# Substitutions in a minibinder against a Panagrolaimus davidi BTB protein

A tryptophan near the target's N-terminus is the most distinctive residue of this site, which also includes a stretch of leucines, isoleucines and phenylalanine. The target is a BTB domain-containing protein from Panagrolaimus davidi, possibly just one domain of it. All structures and binding changes here come from computation, and none has been measured.

Target: MKSWKYTNNIFSQLEAAFKSQDPELFDIVFEIEGKKLYADKLILSINSSTFKSMLSDRWISKNNSIKIETYKFEDFKELLTFIYSGECNLTS

Starting binder, 89 residues: SSLDESIDNLVEVALELSDKSKSPKDYEELKAAARNFIEAFQALMKDPDSEEAEKNLDKAFDRLAKVLKKLGIKALPFIHLAMKIAMSN

Computed backbone of the complex, before any changes:
């Protein structure tokens, strides 16, 4: 399929935004081992019923970090990186 | 339909996760803009050399972006997911 002129730009921008960790680009923050990791509620919730339940049941914002105690920071970061990479590496 | 279900799910989740109070009018406006974008994207997929289809997709993109801004929904993740729906159906 011939891509729309902005398709590759939009896909690459989503992954680049996640890698930047710029707080202004996101609407939630996790705290793991005292370190912060920013993400989009929508991306995580569409891709995981566990995240959807977690992110739907409270008044969550960047002002209220979600504490993660079941992961090492690098493991949780790899999980989120995988989710965002999967969104960006759609079909050929 | 599978397409209608996917659009409904995206719109419902996006509005549910939003901090702002939403009305039935907001739901219908976002659904209409999202559907218009997805259908315009699919039309270009079917006829990739059509200047009219590309122009319609450009307009649909602008309309959707404006609705998302009004509703306080971040455009990049939403539009990305809408494109996935278009390519999967």
């Amino acid at each position: 399929m011939k891509s729309w002129k902005y398709t590759n730009n939009i896909f690459s921008q989503l992954e680049a935004a996640f890698k930047s960790q710029d707080p202004e680009l996101f609407d939630i923050v996790f705290e793991i081992e005292g370190k912060k990791l920013y993400a989009d509620k929508l991306i995580l919730s569409i891709n995981s019923s566990t995240f959807k339940s977690m992110l739907s049941d409270r008044w969550i914002s960047k002002n209220n970090s979600i504490k993660i105690e079941t992961y090492k920071f690098e493991d949780f970061k790899e999980l989120l990186t995988f989710i965002y990479s999967g969104e960006c590496n759609l079909t050929s | 339909s599978s397409l209608d279900e996917s659009i409904d799910n995206l719109v419902e989740v996006a509005l549910e996760l939003s901090d702002k109070s939403k009305s039935p009018k907001d739901y219908e406006e976002l659904k209409a803009a999202a559907r218009n974008f997805i259908e315009a994207f699919q039309a270009l997929m079917k006829d990739p050399d059509s200047e009219e289809a590309e122009k319609n997709l450009d307009k649909a993109f602008d309309r959707l972006a404006k609705v998302l801004k009004k509703l306080g929904i971040k455009a990049l993740p939403f539009i990305h997911l809408a494109m996935k729906i278009a390519m999967s159906n």

Binder helix 1 lies against target L42, helices 2 and 3 surround target W4, and helix 4 covers target I10, F11, L14 and I43. Substitutions always refer to the binder. Each variant is built on and compared with the incumbent, the best design so far.

## L57P + D58P

This pair is predicted to weaken binding. Both prolines touch target W4, but D58's hydrogen bond to it is gone, as is the salt bridge to target K5. Proline lacks a backbone NH, so two in a row probably also strain helix 3.

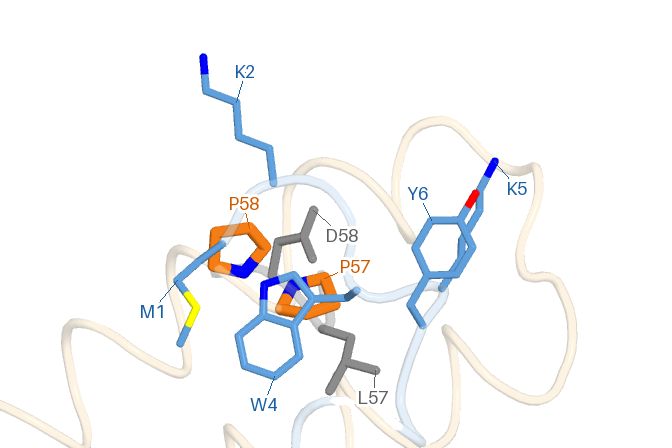
D58P and L57P near target W4 and K5, with old side chains gray, new ones orange and target residues blue. In every panel, a dashed line is a polar contact in that particular model; some don't hold up in repeat predictions, and the text doesn't count them.

## A14W + F37A + K74R + P77Y

These substitutions are predicted to destabilize the complex severely. No reliable pose emerges, so the new contacts are unknown. Binder A14 and P77 sit against target L42 and I43 respectively, where large aromatics may not fit.

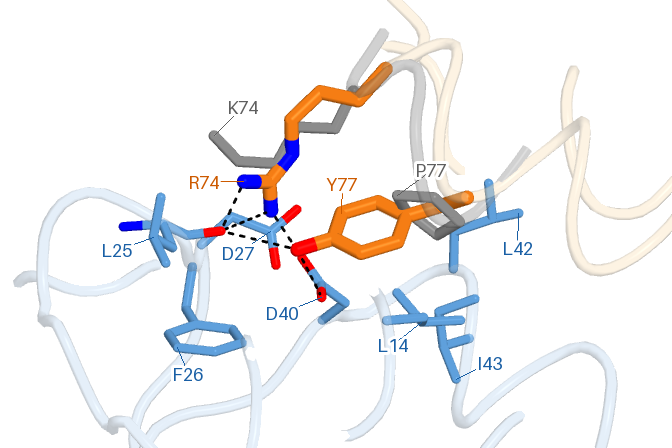
P77Y and K74R with target L25, F26, D40 and I43.

## V13T + L57H

Predicted binding is essentially unchanged, so the incumbent stays. Threonine keeps valine's packing on target L42 and I46 and adds a hydrogen bond to target K52. Binder H57 finds no steady partner, however, and D58 loses its polar links to target W4 and K5. Gains and losses may cancel.

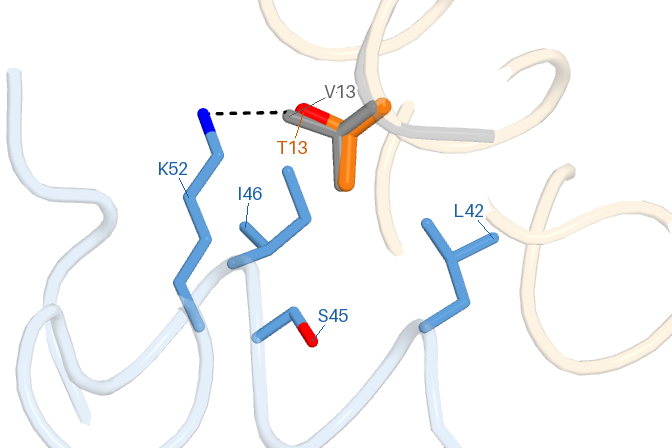
V13T beside target L42, I46 and K52.

## L57H + L68V + I79L + M83V

This variant is predicted to bind more tightly and becomes the incumbent. Where leucine packed only on target W4, histidine now lies against target S3, W4 and T7, hydrogen bonding to the serine and threonine. Binder D58 trades its earlier polar contacts for a bond to target S3.

Binder V83 keeps methionine's contacts with target I10 and F11 but leaves T7, perhaps making room for the histidine. Binder L79 only grazes the target and V68 has no steady contact. No substitution can take sole credit.

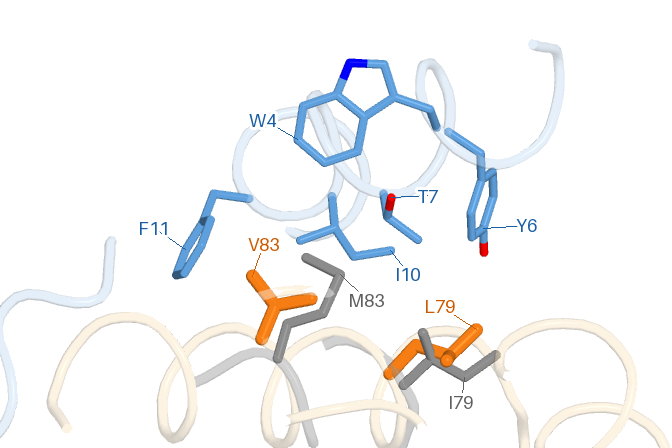
M83V and I79L near target Y6, T7, I10 and F11.

## V13T + F41V

The pair is predicted to strengthen binding and is carried forward. Binder T13 again adds a hydrogen bond to target K52, its methyl and hydroxyl suiting a spot where hydrophobic residues meet a lysine. Binder V41 gives up phenylalanine's packing on target W4 and T7. Since V13T was earlier part of a neutral pair, its surroundings or F41V may matter as much.

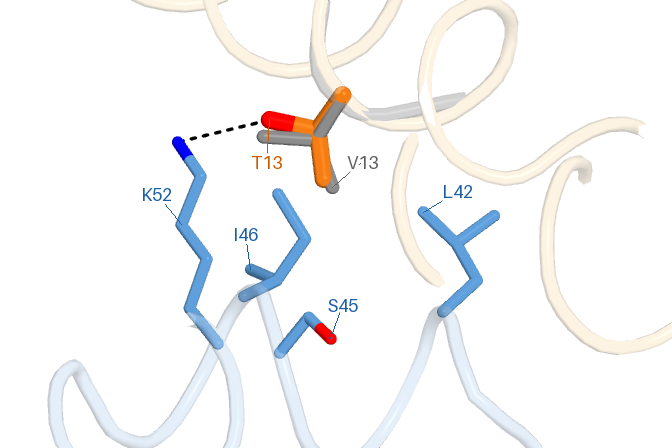
V13T with target L42, S45, I46 and K52.

## E16I + D58L

Together these are predicted to diminish binding. Leucine touches target S3 but cannot reproduce the aspartate's hydrogen bond to its backbone, and binder H57 stops packing on target T7. Position 16 is marginal to the interface either way, making D58L the likelier cause.

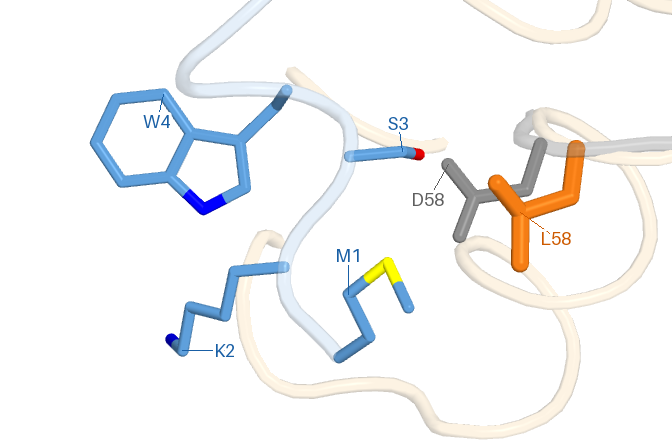
D58L beside target M1, K2, S3 and W4.

## P77W + H80F + L81M + V83Q

The complex is predicted to be sharply destabilized, and no trustworthy pose is found. All the original residues pack from helix 4 onto a largely hydrophobic surface, including target I10, F11, L14 and I43. Extra bulk and a polar glutamine plausibly spoil that fit.

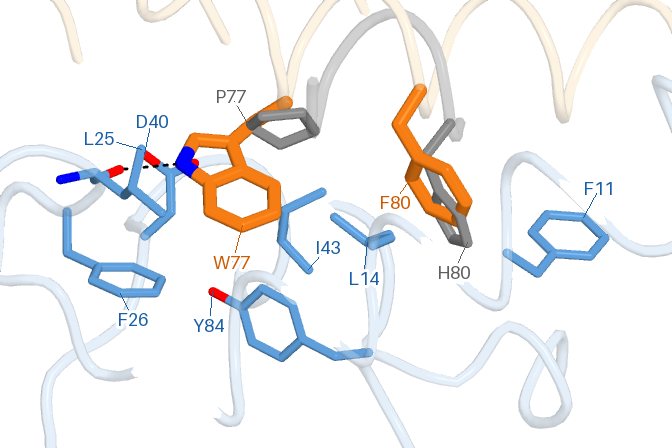
P77W and H80F near target F11, L14, D40 and I43.

## T13V + P24K + L76A + H80V

This variant is predicted to bind much more weakly. Alanine loses L76's hold on target I10, Q13 and L14, and V13 cannot hydrogen bond to target K52. Binder V80 still reaches target F11 and L14, while K24 has no steady contact. Binder H57 also shifts from target W4 toward Y6, so the damage seems widespread.

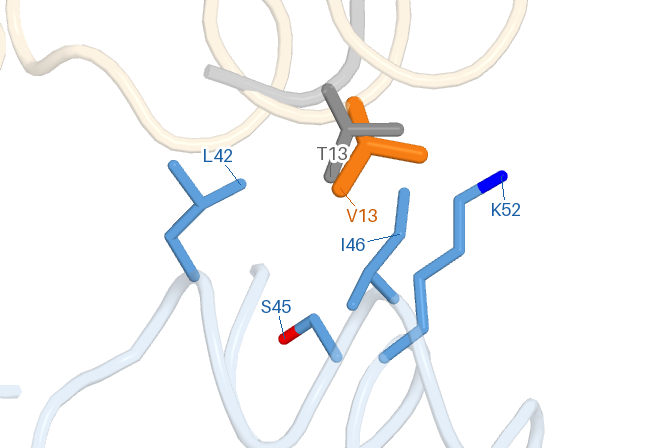
T13V against target L42, S45, I46 and K52.

## L17H + H57F

These substitutions are predicted to weaken binding. Binder H17 keeps leucine's contact with target K41 but loses L42. Phenylalanine at 57 packs on target Y6 instead of S3, W4 and T7, and its ring cannot replace histidine's hydrogen bond to T7. Either loss could explain the result.

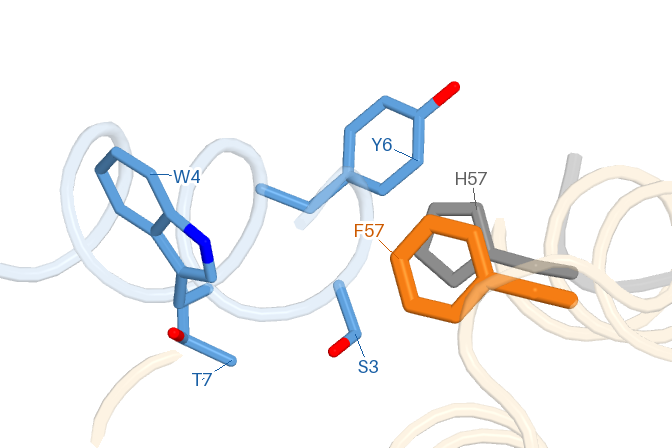
H57F among target S3, W4, Y6 and T7.

## A14L + E16Q + D58R + K74G

Here the changes are predicted to diminish binding greatly. Arginine forfeits D58's bond to the target S3 backbone, and glycine removes K74's packing on target L25 and F26. Binder L14 still touches target L42 but may crowd it, since T13 loses that contact. A new hydrogen bond from binder Q16 to target K52 apparently cannot compensate.

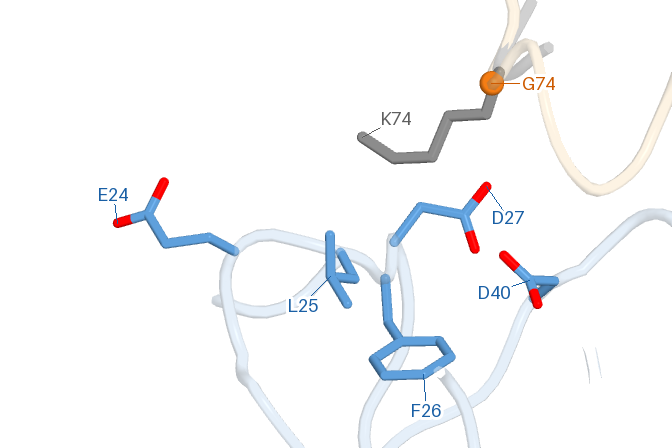
K74G near target E24, L25, F26 and D40.

## E16Q + L44M

This pair is predicted to destabilize the complex. Binder Q16 only brushes target K52, much as glutamate did. Methionine packs on target Y6 where leucine packed on W4, and binder H57 loses target W4 and T7. That rearrangement may be the real cost.

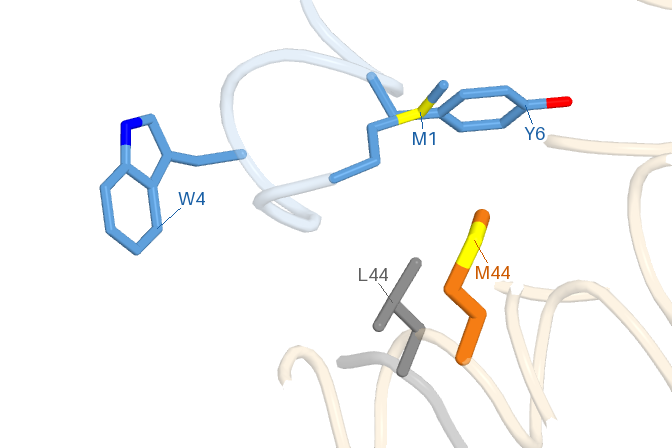
L44M with target M1, W4 and Y6.

## H57Q + D62P

The variant is predicted to bind more weakly. Glutamine can hydrogen bond, yet it touches only target Y6, suggesting that histidine's ring shape matters as well as its polarity. Proline replaces a residue that hardly met the target and may distort helix 3. Binder D58 regains its salt bridge to target K5 without rescuing the variant.

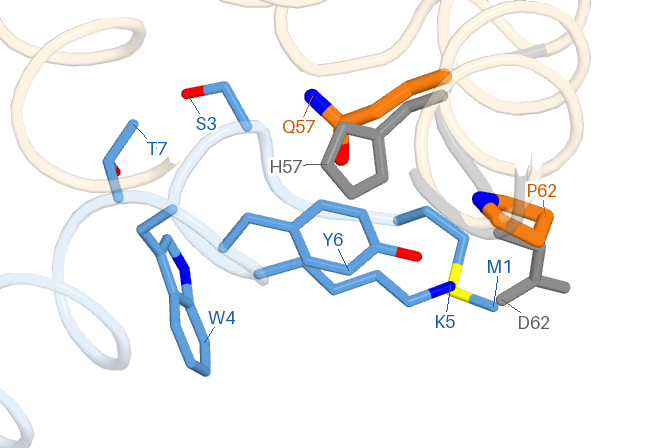
H57Q and D62P near target S3, W4, K5, Y6 and T7.

## S6A + N9R + H57F + H80W

This set is predicted to weaken binding substantially. Binder F57 keeps only target S3, and position 6 has no steady contact before or after. Elsewhere the interface grows: binder R9 bonds to the backbone of target I46 and L90, and W80 extends to target I10, I43 and G86. More contact need not mean a better fit, and the tryptophan may be too large.

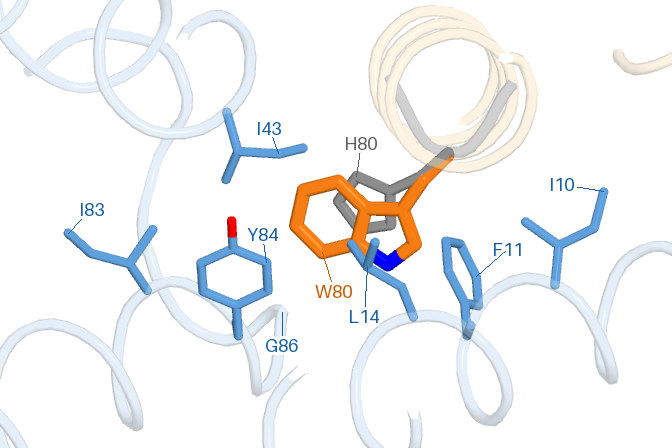
H80W among target I10, F11, L14, I43 and G86.

## F61Y + K74R

Predicted binding stays about level, and neither substitution is kept. Arginine retains lysine's packing on target L25 and F26, adding backbone hydrogen bonds to target E24 and L25 and a salt bridge to target D40. Tyrosine loses F61's contact with target S3. The effects may offset each other, or both may be small.

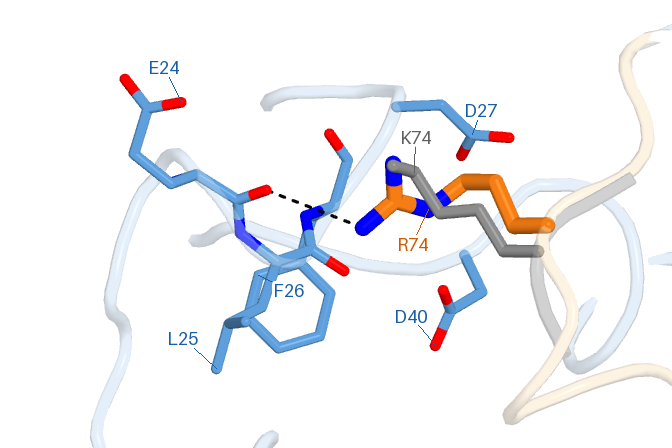
K74R beside target E24, L25, F26, D27 and D40.

## L44M + H80A

This pair is predicted to boost binding and becomes the incumbent. Alanine packs on target I10 and F11, where histidine met F11 and L14. Methionine this time stays on target W4, joined by binder V41, while binder F37 reaches target T7. A smaller residue at 80 may let the binder settle closer. L44M fared poorly alongside E16Q, which points toward H80A, though neither is tested alone.

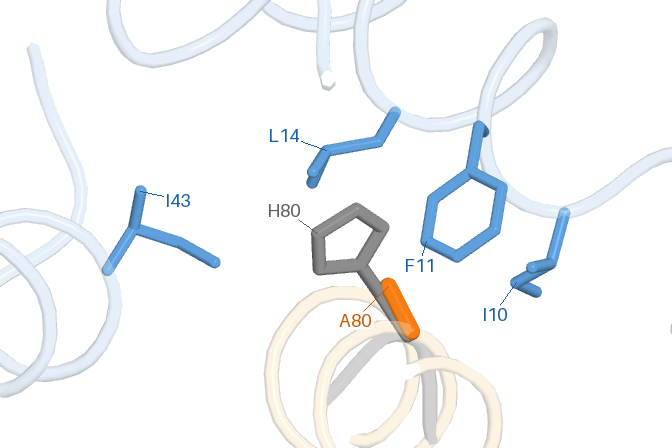
H80A facing target I10, F11, L14 and I43.

## S18T + E54D

These substitutions are predicted to leave binding about the same and are not kept. Position 18 makes no steady contact in either form. The shorter acid at 54 swaps packing on target W4 for a salt bridge to target K2, while binder D58 loses its bond to the W4 backbone, apparently an even trade.

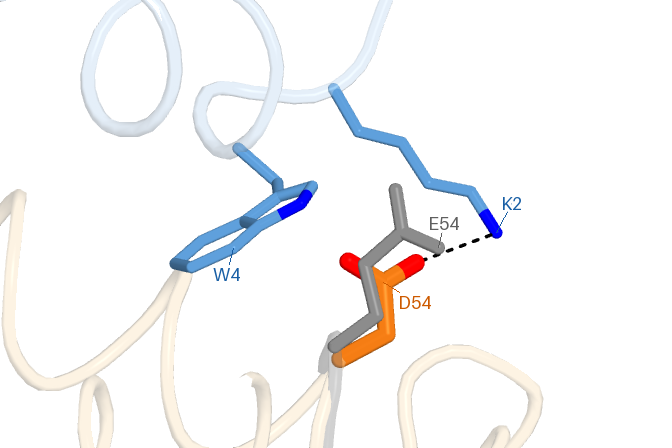
E54D near target K2 and W4.

## E16D + F61H

Little change in binding is predicted, and the incumbent stands. Binder D16 loses glutamate's faint contact with target K52 and S56. Binder H61 keeps target S3 but gives up M1 and Y6, suggesting that those contacts contribute little.

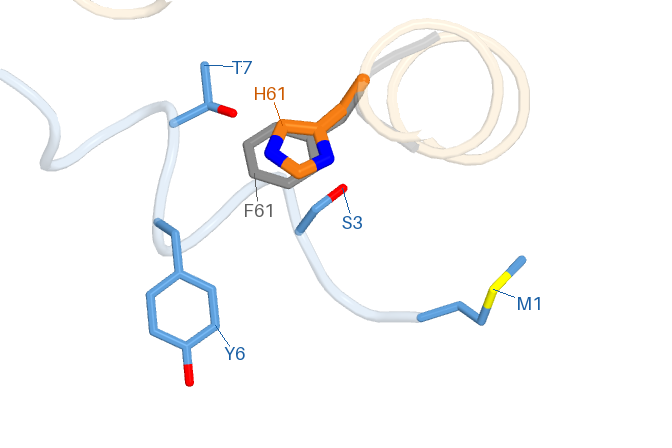
F61H with target M1, S3, Y6 and T7.

## The final design and what the target wants

The best design carries V13T + F41V + L44M + L57H + L68V + I79L + H80A + M83V. It is predicted to bind far more tightly than the start, with a confidently modelled interface.

Final binder: SSLDESIDNLVETALELSDKSKSPKDYEELKAAARNFIEAVQAMMKDPDSEEAEKNHDKAFDRLAKVVKKLGIKALPFLALAVKIAMSN

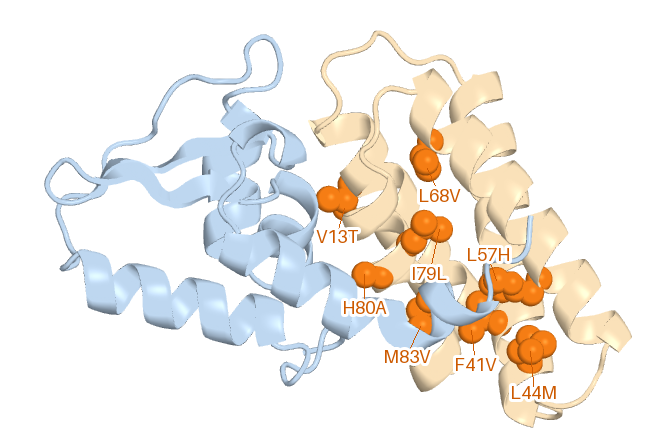
The final complex, with the target pale blue, the binder pale orange and side chains that differ from the start as orange spheres.

Because substitutions come in groups, the preferences at single positions are inferences. At the target's N-terminus, the predictions favor binder H57 for packing and hydrogen bonding, D58 for bonding to the target backbone, and nonpolar V41 and M44 against target W4.

On helix 4, they favor compact hydrophobic residues: L76, P77, A80, L81 and V83 cover target I10, F11, L14 and I43. Just before that helix, a long basic residue at 74 suits target L25 and F26. On helix 1, small A14 and aliphatic L10 and L17 meet target L42, while T13 combines packing with a bond to target K52.

The predictions disfavor variants with prolines in helix 3, replacements for H57 or D58, added bulk at 14, 77 or 80, or side chains cut back at 74 or 76. Extra salt bridges bring no clear predicted gain.